The target is an EH domain-containing protein from Bilateria, with the sequence MEGLTLSEAEQRYYCDLFSYCDIESTKKVAPNGRVLELFRAAQLPSEVVLQIMELCGATRLGYFGRSQFYIALKLVAVAQSGLPLRVESLNTGKSRN

The starting design is a 63-residue minibinder: PSKITRLSLINNKRIMFAIMIKKIIDEAGDGDPELKRRARKRKKEFNEKLNEKKKAVLEAPDQ

Folding the sequences together gives this model.
Amino acid sequence: MEGLTLSEAEQRYYCDLFSYCDIESTKKVAPNGRVLELFRAAQLPSEVVLQIMELCGATRLGYFGRSQFYIALKLVAVAQSGLPLRVESLNTGKSRN
Amino acid sequence: PSKITRLSLINNKRIMFAIMIKKIIDEAGDGDPELKRRARKRKKEFNEKLNEKKKAVLEAPDQ
Repeated sequence: MEGLTLSEAEQRYYCDLFSYCDIESTKKVAPNGRVLELFRAAQLPSEVVLQIMELCGATRLGYFGRSQFYIALKLVAVAQSGLPLRVESLNTGKSRN
Repeated sequence: PSKITRLSLINNKRIMFAIMIKKIIDEAGDGDPELKRRARKRKKEFNEKLNEKKKAVLEAPDQ
């Protein structure tokens, strides 16, 4: 989905976090200790984290690609906002159609 | 900036600070347990401040 828009600050932040988790520089981040530490730092319950992984596509793929990783991080903010945990919520500040 | 964008930036600070604290604790190893305790306290205090900012973003301002 090409509708995901990141600010310059988000772009830098998300790139840094992806590089931190992508230990072997494969551009495919396993759902392992570093990724789990990130989600724990976001203070989300495991149930929410599993939902985010499913929604971004990481559960189906078995890993986070860059796109899945960025979607997941944005969904963390959605969950904390009280908005429905759905991909459509990523566009709340952006109106089209 | 949108509410989602503001929350995303707060989460960025929370996560980056947590990574920094973990690096400090890992580098200290077993040699400085008081450093570890202070680092964990700083993380807790930082997270509390961020939680207040998150609350403000989620609620309509009182003003």

All structures and binding outcomes here are computational predictions, and none comes from an experiment.

Trial 1 makes the edit Ile15Met in the binder's first helix. The starting design cannot be placed reliably on the target, so Ile15 has no assignable partners. Introduced into the binder, Ile15Met gives an improved predicted affinity. Met15 settles against target Leu17, Leu38 and Leu73, and its long, flexible, nonpolar side chain probably suits this leucine cluster. The variant becomes the parent sequence, the design on which further edits are made.

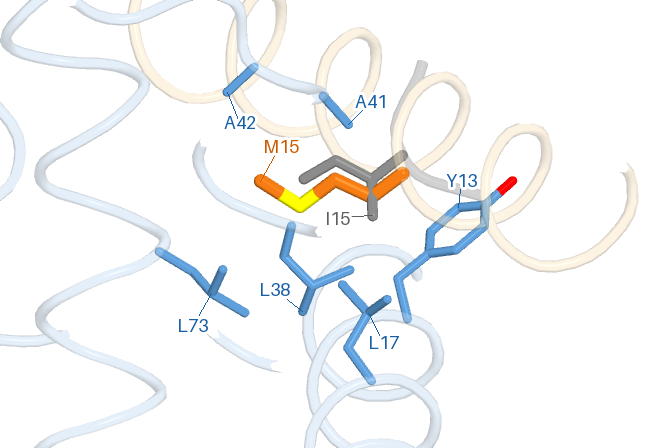
Ile15Met near target Leu17, Leu38 and Leu73, with the old side chain gray, the new one orange and target residues blue. Each close-up shows one of several predicted models, with close polar atoms joined by dashes; a bond that most other predictions lack is treated as absent in the text.

Trial 2 is Arg14Lys/Ile19Val/Asn47Val. Binder Arg14 rests on target Ala41, Ile19 meets target Tyr20 and Leu38, and Asn47, in the second helix, grazes target Gln43. The change greatly decreases predicted affinity, and the binder no longer has a dependable placement. Shortening residue 19 may cost hydrophobic contact, but the edits cannot be judged separately. The parent sequence stands.

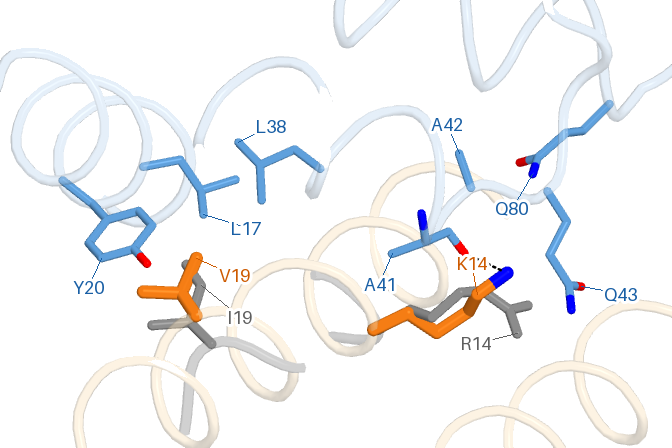
Ile19Val and Arg14Lys near target Tyr20, Leu38 and Ala41.

Trial 3 is Asn12Ala, at a first-helix position lying against target Tyr13 and Tyr14. The predicted binding outlook is strongly positive. Ala12 keeps only target Tyr13, and binder Ile4 loses target Lys74, so added contact does not explain the gain. Alanine favors helices, and it may also spare the cost of burying a polar amide against aromatic rings. The edit is carried forward.

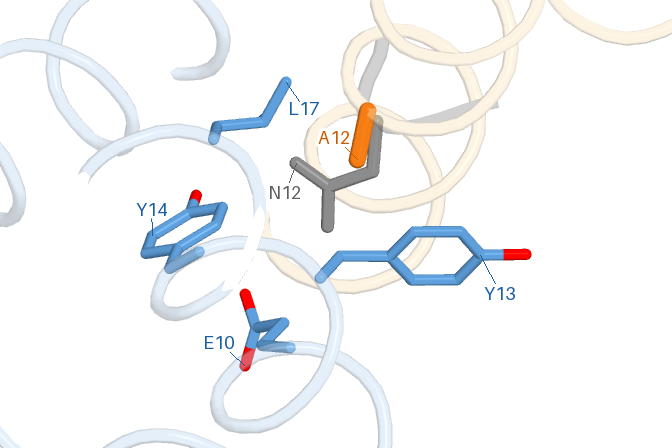
Asn12Ala beside target Tyr13 and Tyr14.

Trial 4, Met15Ile, restores the original residue where methionine touches target Leu17, Leu38 and Leu73. The edit greatly destabilizes the modelled complex. Ile15 keeps target Leu17 and Leu38 but trades Leu73 for Ala41, while binder Arg14 and Lys54 lose target Ala41 and Gln80, respectively. The shorter, branched isoleucine apparently cannot reach across the cluster. Met15 stays.

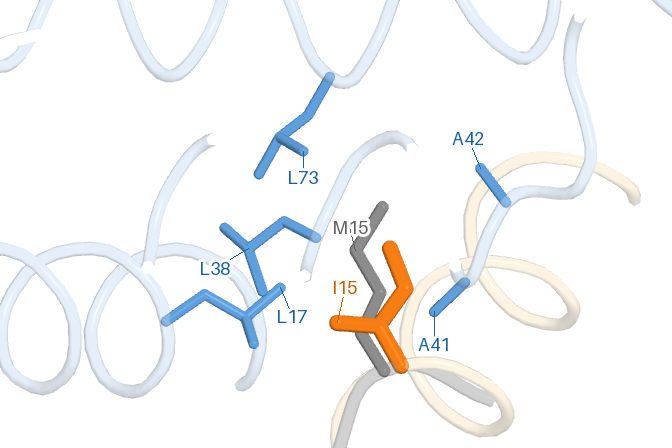
Met15Ile among target Leu17, Leu38, Ala41 and Leu73.

Trial 5 alters the first helix by Thr5Gln/Met16Phe. Thr5 contacts target Glu10, and Met16 lies across target Tyr13, Asp16 and Leu17. The binder's predicted grip is loosened. Gln5 still meets Glu10, but Phe16 misses Leu17. Binder Ser8 also stops nestling against target Glu10, while Ala12 gains target Tyr14. Either edit could be responsible, and neither is kept.

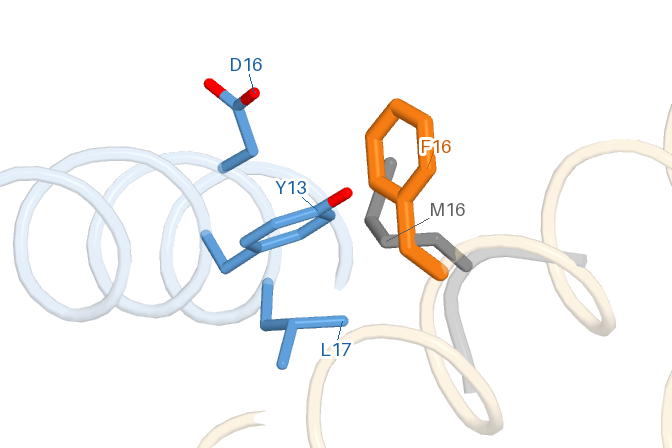
Met16Phe beside target Tyr13, Asp16 and Leu17.

Trial 6 takes Met16Phe alone, again replacing the methionine over target Tyr13, Asp16 and Leu17. The modelled interaction loses strength against the parent sequence. Phe16 touches the same residues, so the contacts offer no explanation, though a rigid ring may follow this surface less well than a flexible chain. The edit is unfavorable even without Thr5Gln and is dropped.

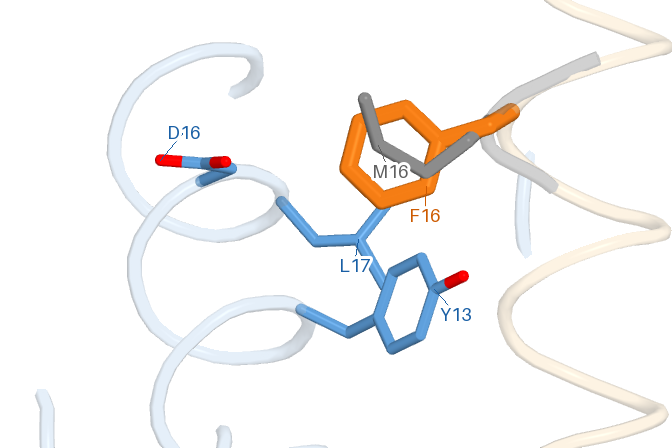
Met16Phe with target Tyr13, Asp16 and Leu17.

Trial 7, Lys13Gly, removes a first-helix side chain that leans on target Tyr13. The edit gives a compromised predicted affinity. Gly13 makes no lasting contact with the target. Losing lysine's methylene groups from the ring probably matters, as may glycine's tendency to weaken a helix. Lys13 remains.

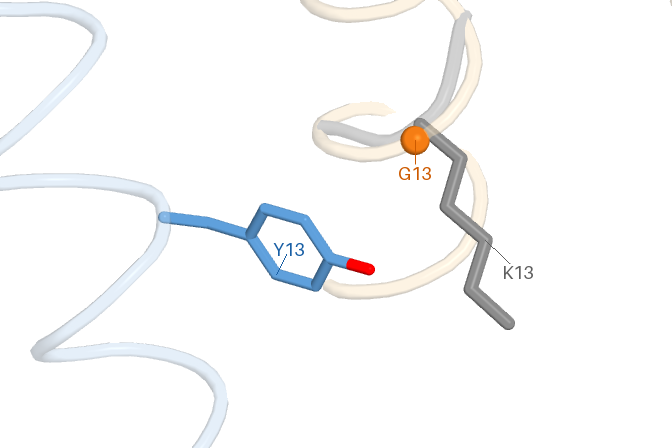
Lys13Gly next to target Tyr13.

Trial 8 is Phe17Met/Lys54Gln. Binder Phe17, in the first helix, has no regular target partner, and Lys54, in the second, rests against target Gln80. The change increases predicted affinity. Met17 likewise stays off the target, Gln54 only brushes Gln80, and binder Arg14 loses target Ala41. These contacts do not account for the gain, and neither edit can take sole credit. Both enter the parent sequence.

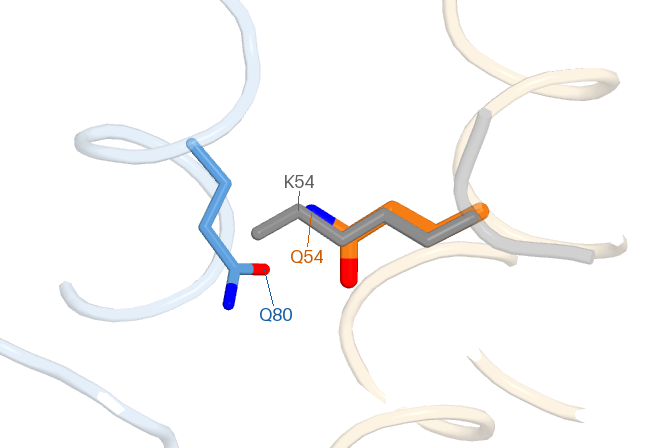
Lys54Gln next to target Gln80.

Trial 9 is Met20Lys/Asn51Asp/Asp62Asn. Binder Met20, in the first helix, and Asp62, in a loop, lack persistent target contacts, while Asn51, in the second helix, skims target Gln43. The predicted binding outlook is positive. The new residues engage the target no more than the old ones did. Altered charge distribution or a more polar binder surface might help, but the cause is unresolved. All three edits are carried forward.

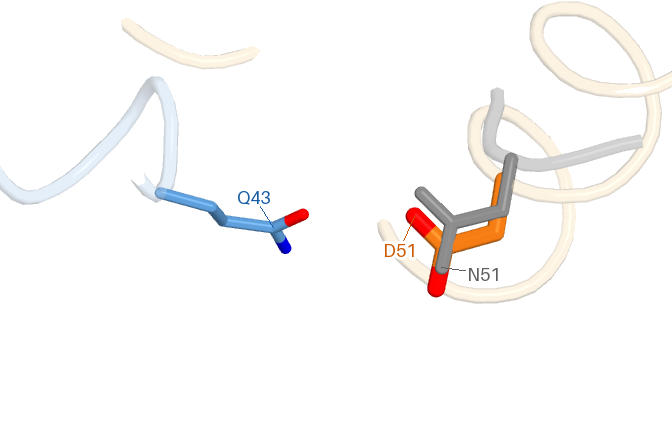
Asn51Asp near target Gln43.

Trial 10, Met15Leu, returns to the binder residue facing target Leu17, Leu38 and Leu73. The edit strongly destabilizes the predicted complex. Leu15 holds Leu17 and Leu38 but, like isoleucine, misses Leu73. Hydrophobicity alone thus seems insufficient, and methionine's unbranched reach is the likely advantage. The parent sequence is unchanged.

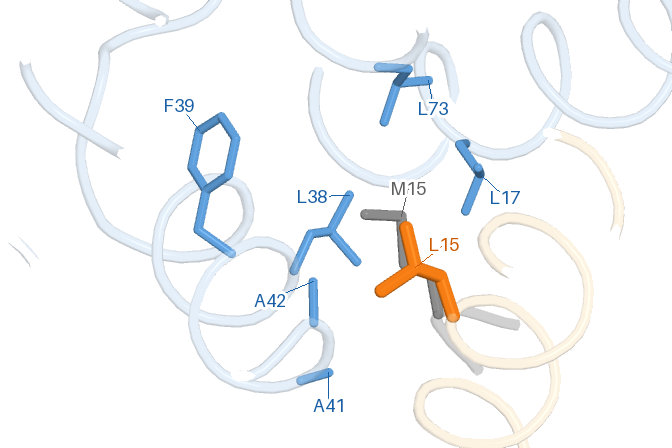
Met15Leu among target Leu17, Leu38 and Leu73.

Trial 11 alters the first helix by Asn11Arg, replacing an amide that hydrogen-bonds to target Gln80. The binder's computed grip is loosened considerably. Arg11 lies against target Ala42 without that bond, and binder Leu9 and Lys22 lose target Tyr13 and Glu37, respectively. Losses so far apart suggest that the bulky arginine shifts the helix. Asn11 is retained.

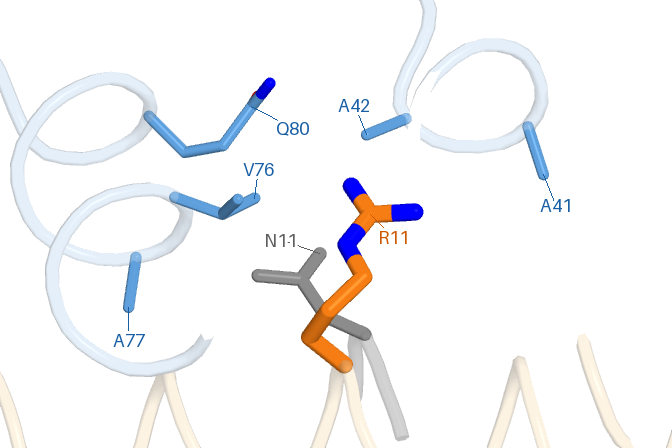
Asn11Arg near target Ala42 and Gln80.

Trial 12 is Ile4Met/Arg14Tyr. Ile4, early in the first helix, sits against target Ala77, Val78 and Leu83, and in the current parent sequence Arg14 again touches target Ala41. The modelled interaction loses much of its strength. Met4 misses Leu83 and Tyr14 finds no stable partner, although binder Ala12 gains the target's Tyr14. Either loss could contribute, and both edits are discarded.

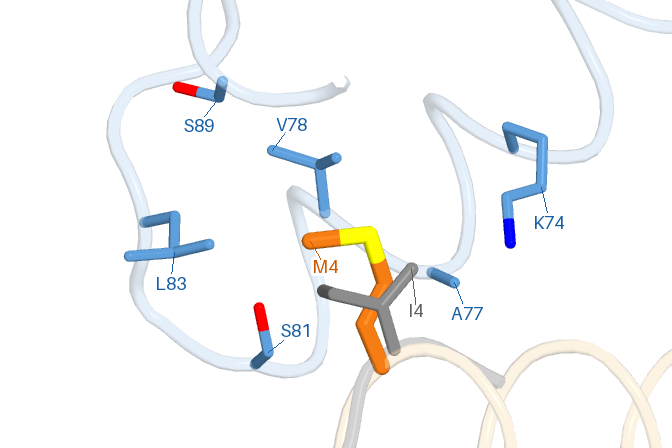
Ile4Met near target Ala77, Val78 and Leu83.

Trial 13, Asn11Ser/Met15Ile, changes both the hydrogen-bond partner of target Gln80 and the residue in the target's leucine cluster. Together the edits give a reduced predicted affinity. Ser11 preserves the bond and adds target Ala77, but Ile15 again misses Leu73. Binder Gln54 gains hydrogen bonds to target Ser81 and the Gln80 backbone, while Ile4 leaves target Ala77, Val78 and Leu83. The new polar contacts apparently do not repay the lost hydrophobic ones, and the parent sequence stands.

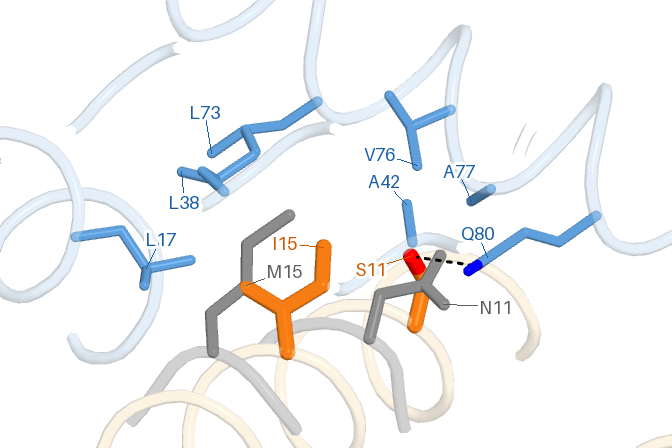
Met15Ile and Asn11Ser near target Leu17, Leu38, Leu73, Ala77 and Gln80.

Trial 14 is Leu9Met/Arg14His/Leu58Met. Binder Leu9 covers target Ala9, Glu10 and Tyr13, Arg14 meets target Ala41, and Leu58, in the second helix, grazes target Gln80 and Ser81. The change sharply decreases predicted affinity. Met9 keeps only Glu10, His14 holds Ala41 and hydrogen-bonds to its backbone, and Met58 rests on Ser81. Elsewhere, binder Thr5 hydrogen-bonds to target Lys74 and Ala12 gains target Tyr14, but Leu7 loses target Gln80. The lost leucine contacts may outweigh these additions, though no edit is isolated. None is kept.

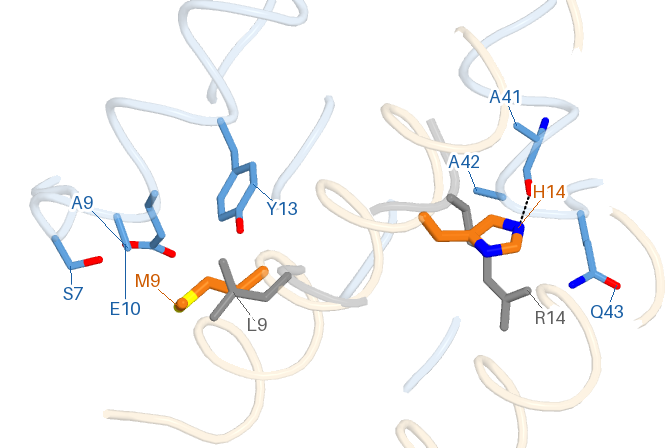
Leu9Met and Arg14His near target Ala9, Glu10, Tyr13 and Ala41.

Trial 15, Leu9Ile/Arg14Pro, revisits the binder leucine over target Ala9, Glu10 and Tyr13 and the arginine on target Ala41. The predicted binding outlook is strongly negative, and no trustworthy bound arrangement emerges. Proline lacks the backbone NH needed within a helix and is a plausible cause, but Leu9Ile may contribute too. Both edits are dropped.

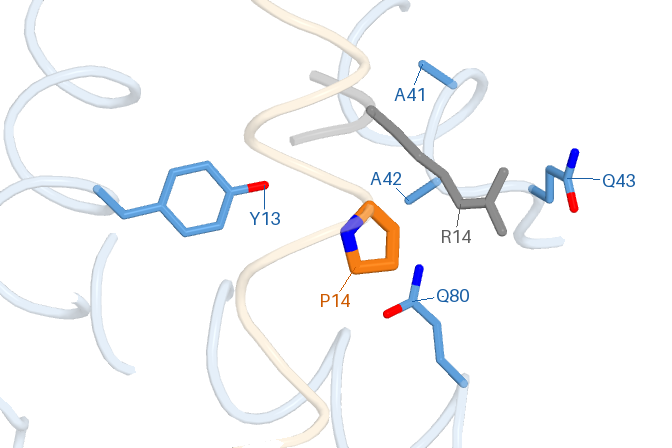
Arg14Pro near target Ala41, Ala42 and Gln43.

Trial 16 is Asn11Ile/Ala18Val, both in the first helix. Asn11 hydrogen-bonds to target Gln80, and Ala18 just reaches target Ala41. The pair destabilizes the modelled complex. Ile11 lies against target Val76, Ala77 and Gln80 without the bond, and Val18 remains marginal at Ala41. Binder Met15 adds target Phe39, and Gln54 hydrogen-bonds to Gln80. Nonpolar contact may be a poor substitute for the bond at position 11, or two β-branched residues may strain the helix. The parent sequence stays.

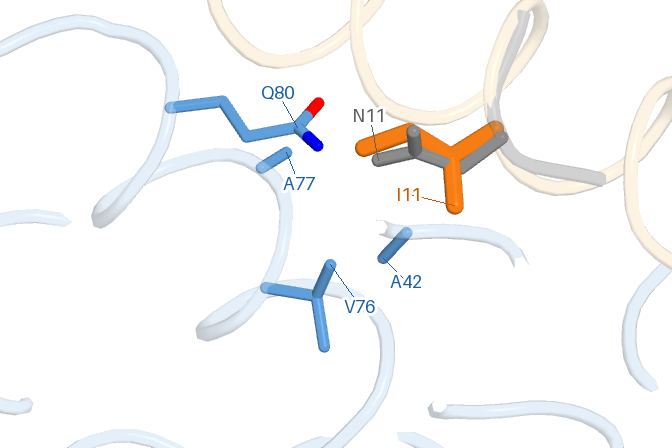
Asn11Ile beside target Val76, Ala77 and Gln80.

Trial 17 alters the first helix by Ser8Lys/Met16Phe/Ile19Trp. Ser8 tucks against target Glu10 and hydrogen-bonds to it and to target Tyr14. Met16 spans target Tyr13, Asp16 and Leu17, and Ile19 meets target Tyr20 and Leu38. The predicted grip is greatly loosened, and the binder's position becomes uncertain. Met16Phe is unfavorable alone, and the larger loss here may reflect broken serine bonds or crowding by lysine and tryptophan. The edits are discarded.

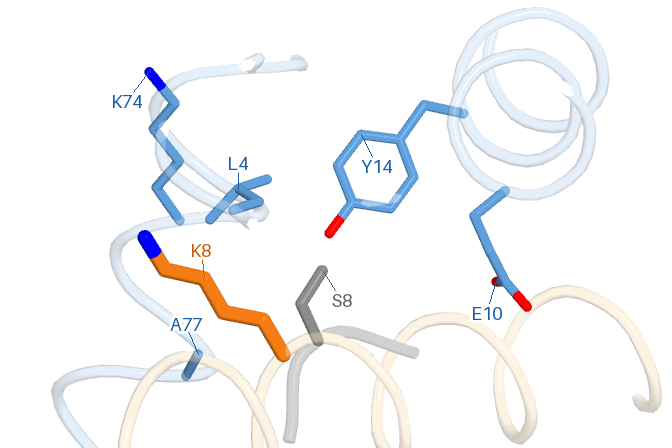
Ser8Lys near target Glu10, Tyr14 and Lys74.

Trial 18 is Arg14Phe/Lys22Gly, at first-helix residues touching target Ala41 and Glu37, respectively. The modelled interaction loses a great deal of strength against the parent sequence. Phe14 has no consistent partner, and Gly22 only brushes target Arg34. Binder Ile4 loses target Ala77, while Ala12 gains target Tyr14. Phenylalanine, like tyrosine, gives up Ala41, and glycine removes a positive charge beside Glu37, so both may contribute. Neither is kept.

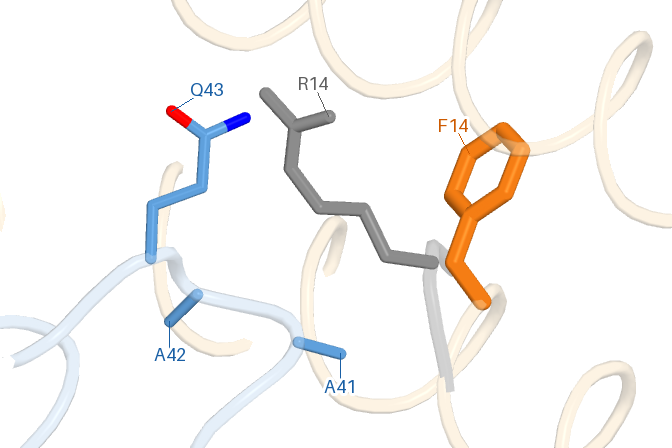
Arg14Phe near target Ala41, Ala42 and Gln43.

The best design overall is the parent sequence from trial 9, which carries Asn12Ala/Ile15Met/Phe17Met/Met20Lys/Asn51Asp/Lys54Gln/Asp62Asn. It has a confidently modelled interface and is predicted to bind far better than the start. Its sequence is PSKITRLSLINAKRMMMAIKIKKIIDEAGDGDPELKRRARKRKKEFNEKLDEKQKAVLEAPNQ

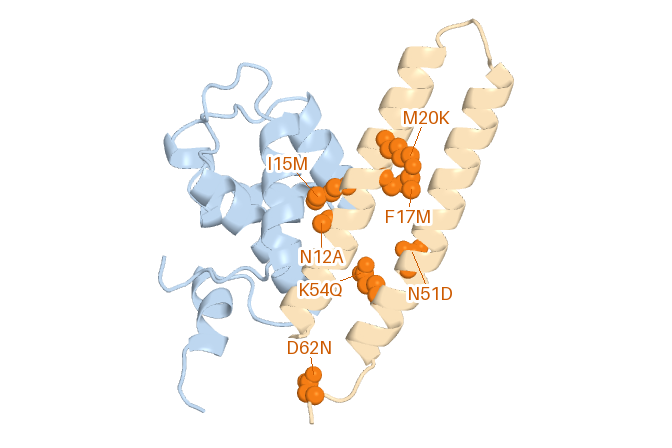
The final complex, with the target pale blue, the binder pale orange and side chains that differ from the start as orange spheres.

Against this target, the predictions favor an interface carried by the binder's first helix. The clearest preferences come from single edits. Position 15 calls for methionine, which reaches target Leu73 as well as Leu17 and Leu38. Position 12 favors a small alanine against target Tyr13, with lysine at 13 and a flexible methionine at 16 around the same ring. Position 11 favors a compact, polar asparagine bonded to target Gln80.

Other preferences rest on modelled contacts and combined edits, so they are less certain. Binder Ile4 and Leu7 supply aliphatic side chains around target Ala77, as Leu9 does at target Tyr13 and Ile19 at target Tyr20 and Leu38. A small hydroxyl side chain at position 8 bonds to target Glu10 and Tyr14, while the long, basic Arg14 and Lys22 reach target Ala41 and Glu37.

The predictions disfavor isoleucine or leucine at binder position 15, arginine at 11, phenylalanine at 16 and glycine at 13. More tentatively, they disfavor aromatic residues or proline at 14 and glycine at 22. They also give no support to adding hydrogen bonds at the expense of established hydrophobic contacts.